# A minibinder against an archaeal ArsR-family regulator

Our target was an ArsR-family transcriptional regulator from the Stenosarchaea group, or possibly one domain of it.

Target sequence: MYNETDISNRENSHKGIEDMPPSAKLVYKVLEYRGFLTPKEIARESQLPPRTVRYALSRLKGGNFLMEKFCFRDARQILYGVKDNGTARAAASGQNT

The site combined a helical face, including P22, L26, K29, V30 and Y33, with a second helix carrying E45 and S46. From there, the Q47–P49 loop led to R51 and T52. Our binder had 63 residues and three helices.

Starting design: SSILSKEIRRLLETLKKAYERRDWRLYARVRRILKRKIKENPKFRKFMELMLEVIEAELAANQ

Predicted complex (target, then binder):
């Protein structure tokens, strides 16, 4: 009988947010503060060009930092948010307890 | 609901335009104003400092 918890932790620990490009770090903080947003909303909040937002999201997605939801109002849109790895209450750094 | 006020967004647009036009006098003035407003907003200071850094790097990379 195998325990799967180590695999999940290992995937998250291989690349931290500090290793991401500055644009990805900025997008991560926007999502951390605002919750789930479309790429258009992220571009507005971050003041980055749409191309740079798409790149940042691709990098964050590859690093397993993101959650995706479908927007009920427009099913062609995807909402992006940050993964909640341990606590639902913290907007930032709430995992130090 | 938005992290940035309309004023800050307008200043950032002016900063980008000043850079594109190579209007360094306007650029320096707007940059100084932005830095002052960032210091006046301690809640979002670190976010706005990162944002300005990223925007300036993007401007330089596209030239």
């Amino acid at each position: 009988m195998y325990n799967e918890t180590d695999i999940s932790n290992r995937e998250n620990s291989h690349k931290g947010i500090e290793d991401m490009p500055p644009s990805a770090k900025l997008v991560y903080k926007v999502l951390e503060y605002r919750g789930f947003l479309t790429p258009k909303e992220i571009a507005r909040e971050s003041q980055l060009p749409p191309r740079t937002v798409r790149y940042a999201l691709s990098r964050l997605k590859g690093g397993n930092f993101l959650m995706e939801k479908f927007c009920f109002r427009d099913a062609r849109q995807i909402l992006y948010g940050v993964k909640d790895n341990g606590t639902a209450r913290a907007a930032a750094s709430g995992q130090n307890t | 609901s938005s992290i940035l006020s309309k004023e800050i967004r307008r200043l950032l647009e002016t900063l980008k335009k000043a850079y594109e036009r190579r209007d360094w006098r306007l650029y320096a003035r707007v940059r100084r104003i932005l830095k002052r407003k960032i210091k006046e907003n301690p809640k979002f200071r670190k976010f706005m400092e990162l944002m300005l850094e990223v925007i300036e790097a993007e401007l330089a990379a596209n030239q």

Every structure and binding change you will see is a model's prediction, not an observation. Each mutant was made from the best design so far, which I'll call the reference. Substitutions always refer to the binder.

## The amino terminus and the helical face

In silico, the affinity of the I3D, F47Q mutant fell far below that of the reference. The binder's I3 had rested against the target's V30, Y33 and R34, and its F47 against L26, K29 and V30. With both made polar, the model could not place the binder reliably. Lost hydrophobic cover is a plausible cause, though we cannot apportion it.

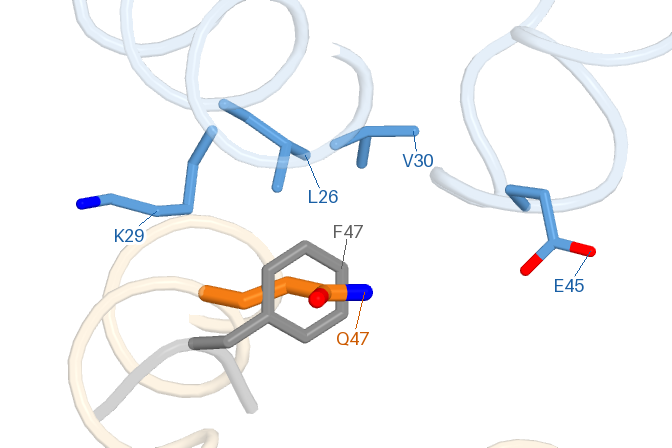
F47Q near the target's L26, K29, V30 and E45, with the old side chain gray, the new one orange and target residues blue. Dashes in these pictures mark polar contacts in a single prediction; a bond that most other predictions lack is treated as absent in the text.

R9W was predicted to weaken binding greatly. The arginine had only grazed the target's R44 and Q47, yet tryptophan left the binding arrangement uncertain. Such light contacts do not explain so large an effect.

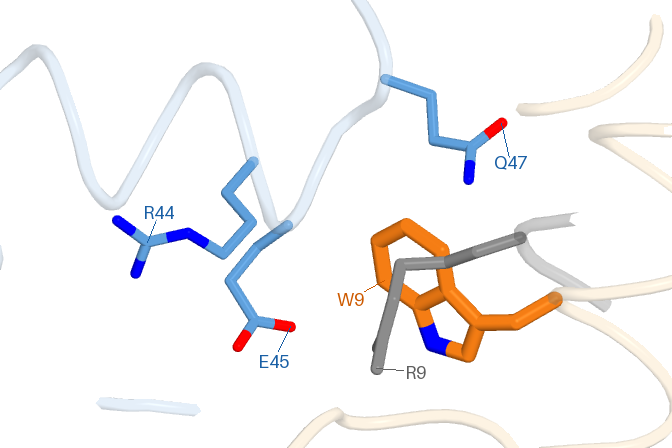
R9W beside the target's R44, E45 and Q47.

For I3K, R9W, L12N and M51S together, the computed outcome was a loss against the reference. Here W9 did find a place, hydrogen bonding to the target's R44 backbone and Q47, so tryptophan was not simply excluded. N12 also bonded to Q47. But K3 lost the isoleucine's contacts, and S51 kept the target's L26 while giving up Q47. The binder's S2 and K16 lost their hydrogen bonds too, and the new polar contacts apparently did not compensate.

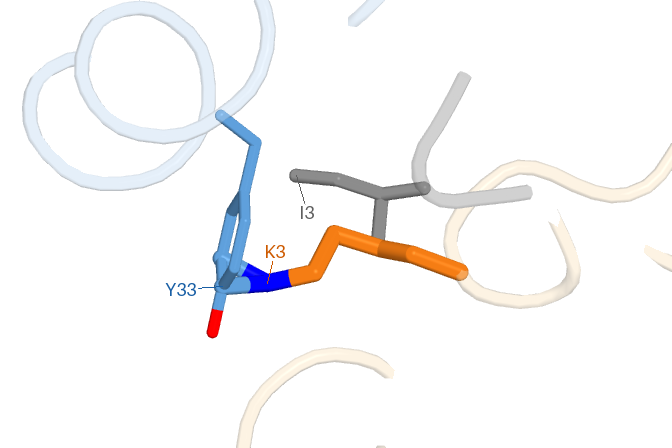
I3K near the target's Y33, with the old binder laid onto the new pose.

S1L with I3R was modelled as strongly unfavorable, and no dependable complex emerged. The binder's S1 had made a backbone hydrogen bond to the target's R34. Arginine at position 3 would bring positive charge to a largely nonpolar patch beside that same R34, although the pairing leaves the cause open.

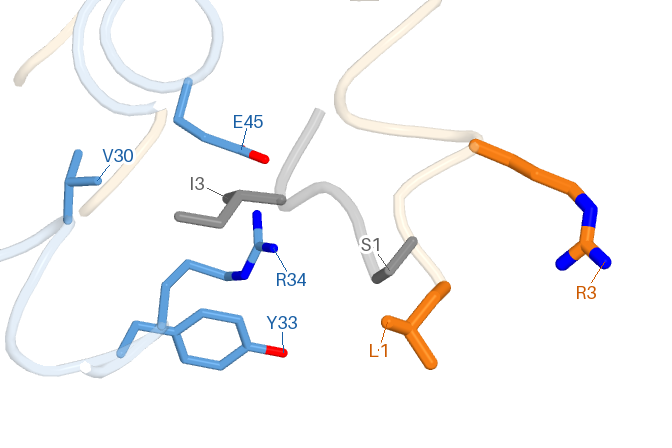
I3R and S1L laid onto the earlier pose, near the target's V30, Y33, R34 and E45.

## Around the target's Q47

K16H was likely detrimental to binding, according to the model. The lysine had hydrogen bonded to both the backbone and the side chain of the target's Q47. Histidine hardly brushed that residue, probably because it lacks the reach.

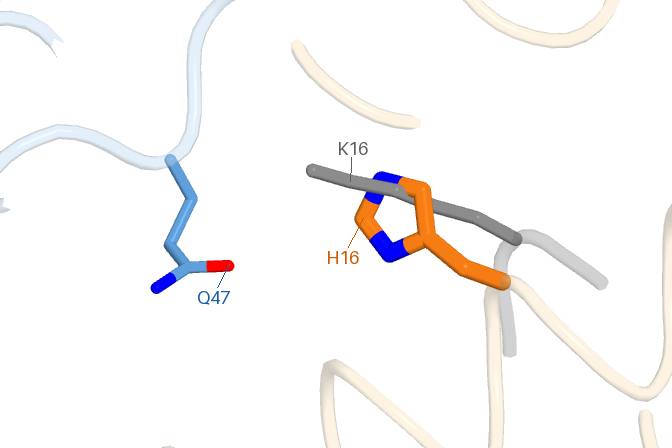
K16H beside the target's Q47.

The predicted affinity of the I3E, L12M mutant declined sharply, and its placement was unresolved. The binder's L12 had lain against the target's Q47. Meanwhile, position 3 again received a charge where isoleucine had covered the target's V30 and Y33, which may have been costly.

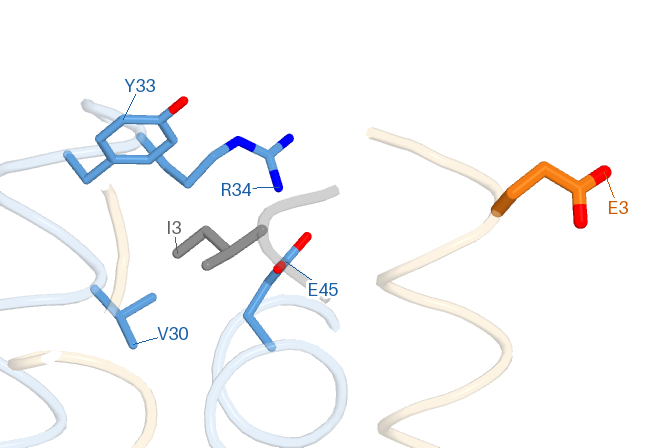
I3E laid onto the earlier pose, near the target's V30, Y33, R34 and E45.

S2R, L12Q, F47K and V54L together were expected to weaken binding severely, with no trustworthy arrangement found. They disturbed the binder's hydrogen bond to the target's E45, its contacts with Q47 and V30, and the fit of its V54 among P22, S23, L26 and L48. Lysine facing the target's K29 could be repulsive, and leucine could be too bulky, but neither was tested alone.

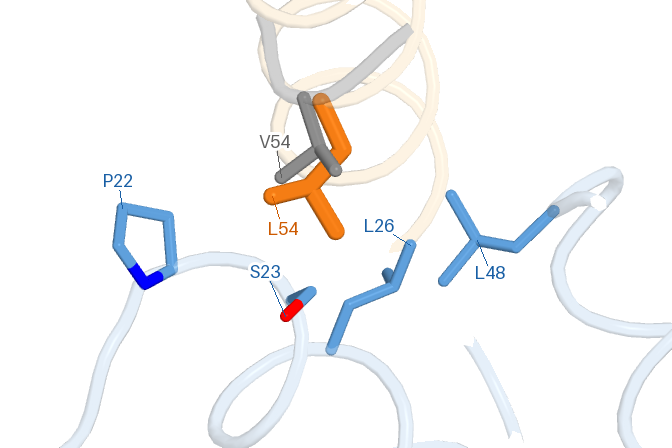
V54L laid onto the earlier pose, among the target's P22, S23, L26 and L48.

For L12M alone, the modelled result was a loss. Methionine still lay against the target's Q47, and the binder's R9 and M51 gained contacts. However, its S1 and I3 lost backbone hydrogen bonds to the target's R34 and E45, suggesting a small shift that loosened the amino terminus. The drop was milder than with I3E included, which points to an added cost from that glutamate.

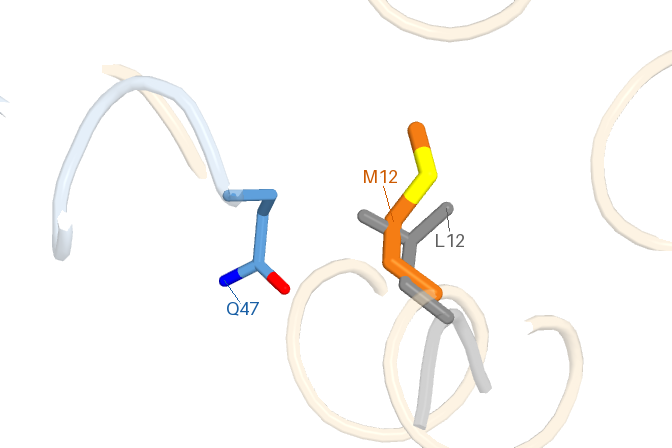
L12M against the target's Q47.

The combination of S1E, L4N, R9G and N62D was computed to be very unfavorable, and the complex became uncertain. Apart from the S1 backbone bond to the target's R34, these positions had made only glancing contacts. Glycine might have destabilized the first helix, but the contacts give no clear explanation.

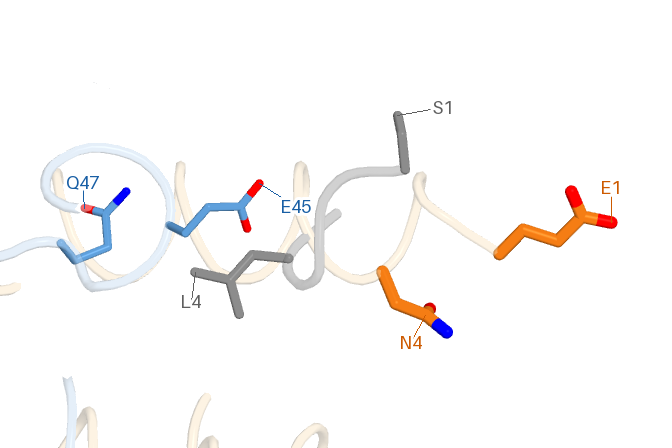
S1E and L4N laid onto the earlier pose, near the target's E45 and Q47.

K16R was predicted to be detrimental relative to the reference. Arginine kept the hydrogen bond to the backbone of the target's Q47 but lost the one to its side chain. A new contact between the binder's E58 and the target's P49 apparently did not make up for it.

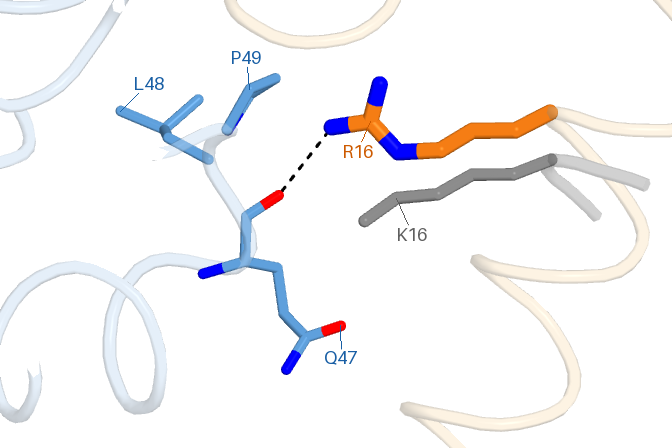
K16R beside the target's Q47, L48 and P49.

In silico, the affinity of the K16N mutant also declined. Asparagine made no lasting contact with the target. Taken with histidine, this suggests that position 16 needed a long hydrogen bond donor to reach the target's Q47.

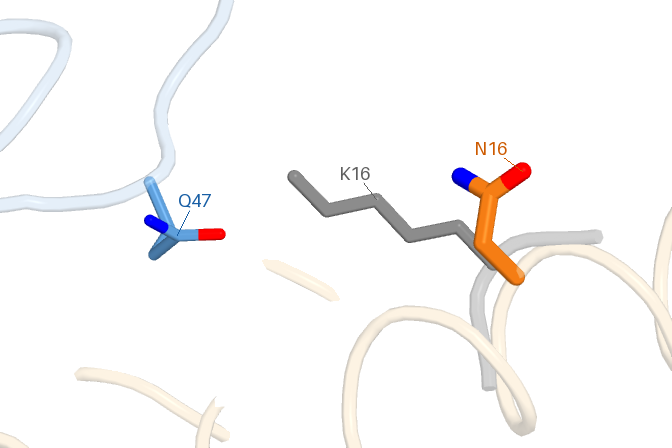
K16N near the target's Q47.

## Along the binder's third helix

E58Y was predicted to weaken binding drastically. The glutamate had nestled against the target's T52 and hydrogen bonded to it, whereas tyrosine left the model unsure where the binder belonged. A bulky, neutral ring may fit poorly here, and it gives up a negative charge near the target's R51.

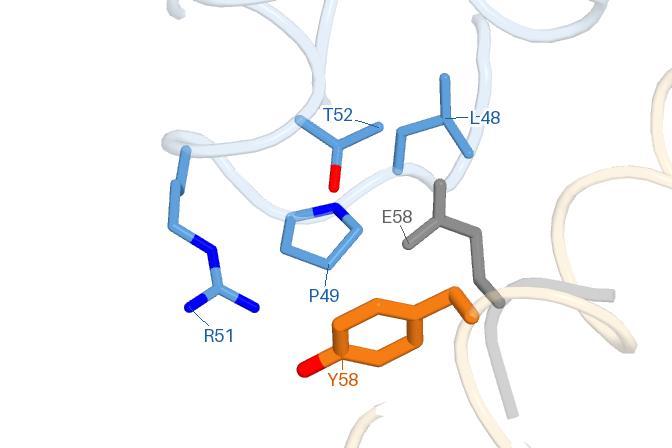
E58Y near the target's L48, P49, R51 and T52.

For V54A, the computed outcome was a gain, and this mutant became the reference. Alanine kept the target's P22 and L26 but let go of S23 and L48. Around it, the binder's M51 reached the target's S46, E53 reached P22, and E58 reached P49. Presumably the smaller side chain let the whole helix settle closer.

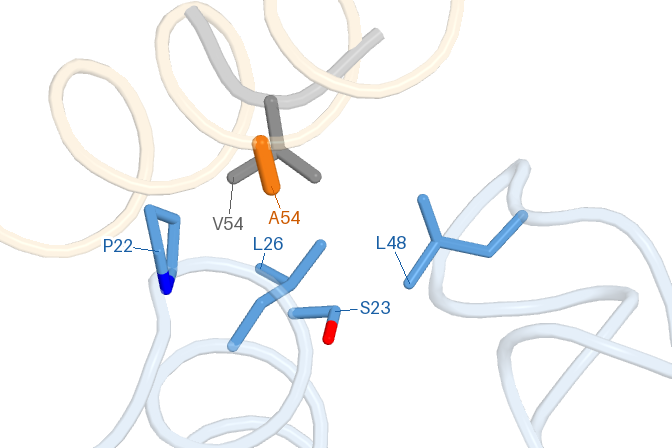
V54A among the target's P22, S23, L26 and L48.

M48L was modelled as favorable and was carried forward. Neither methionine nor leucine engaged the target consistently, although the binder's L4 now leaned on the target's Q47. The effect may have come through the binder's own packing; the contacts alone do not account for it.

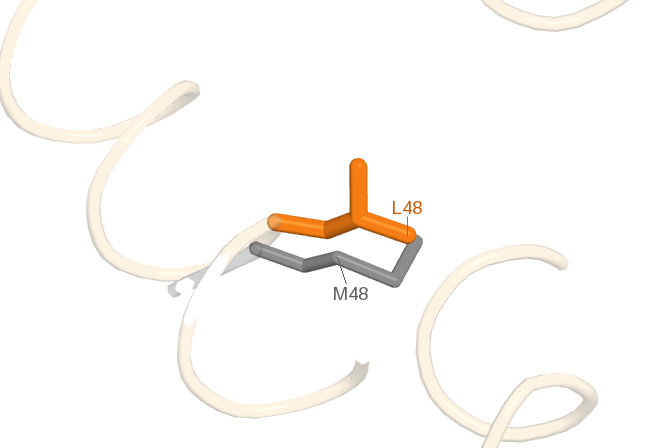
M48L, with no target residue close enough to be drawn.

## The rim of the interface

S2P with L4A was predicted to be beneficial, and both joined the reference. By then the binder's S2 only skimmed the target's R34, while L4 touched Q47, and neither replacement held a contact. Instead, the binder's R9 and E13 formed hydrogen bonds with the target's Q47. Trimming the leucine may have made room, or proline may have stiffened the loop.

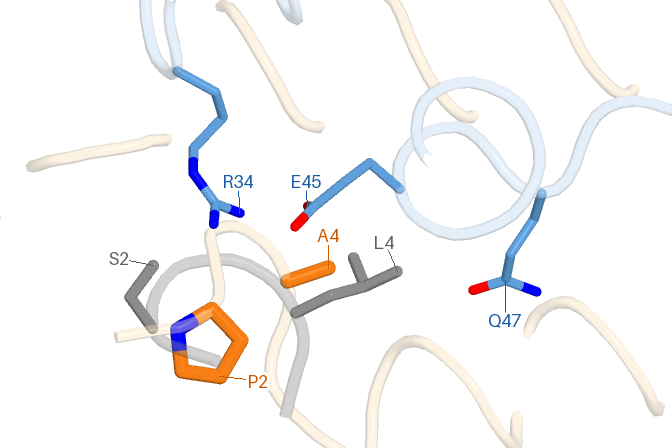
L4A and S2P near the target's R34, E45 and Q47.

With K16R, Y19F, K35R and K46E together, predicted affinity improved over the reference, and all four were kept. The binder's E46 formed a salt bridge with the target's K29, where the old lysine had offered a like charge and no stable contact. R16 kept the bond to the Q47 backbone and added contact with the target's P49, while F19 and R35 stayed off the interface. The binder's F47 gained the target's Y33 as I3 withdrew from Y33 and R34.

The salt bridge is an attractive explanation, but it was never isolated. And remember that K16R alone had been a predicted loss, in a background where lysine also bonded to the Q47 side chain.

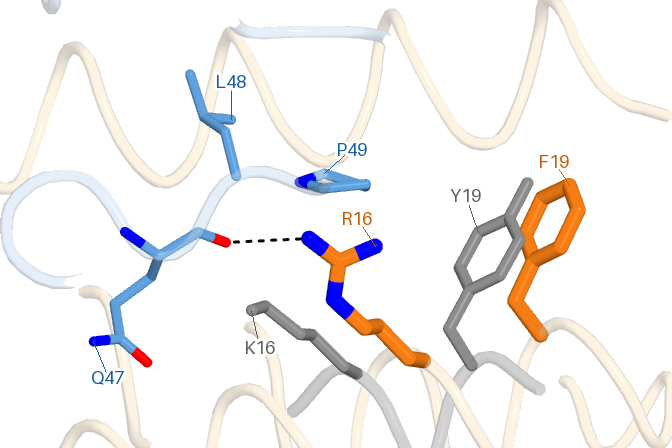
K16R and Y19F, with the target's Q47, L48 and P49.

## What the target wants

That mutant was the best overall, with a confidently modelled interface and predicted binding far better than at the start. It carried S2P, L4A, K16R, Y19F, K35R, K46E, M48L and V54A.

Final design: SPIASKEIRRLLETLRKAFERRDWRLYARVRRILRRKIKENPKFREFLELMLEAIEAELAANQ

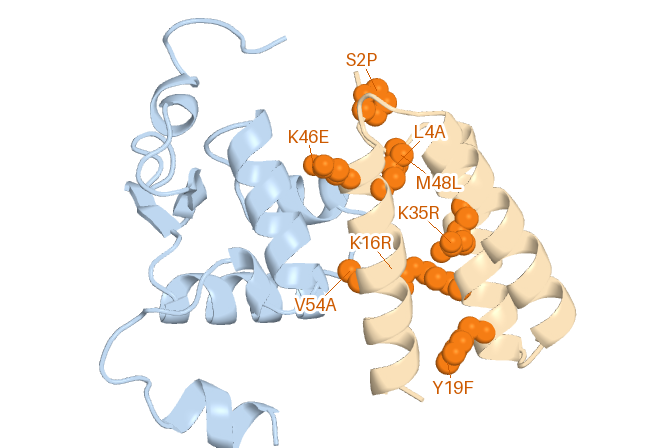
The final complex, with the target pale blue, the binder pale orange and side chains that differ from the start as orange spheres.

So what did the predictions favor? They favored hydrophobic binder residues, F44, F47, L50 and M51, over the target's L26, V30 and Y33, with a small alanine at 54 against P22 and S23. Around the target's Q47, they favored leucine at binder position 12, arginine at 9, and a long, positive donor at 16. Glutamates at binder positions 46 and 58 complemented the target's K29 and R51.

They argued against shorter side chains at binder position 16, methionine at 12, tryptophan at 9 and tyrosine at 58. Charge at 3 and polar residues at 47 also look worth avoiding, although these appeared only alongside other substitutions, and I3 was no longer a steady contact in the final design.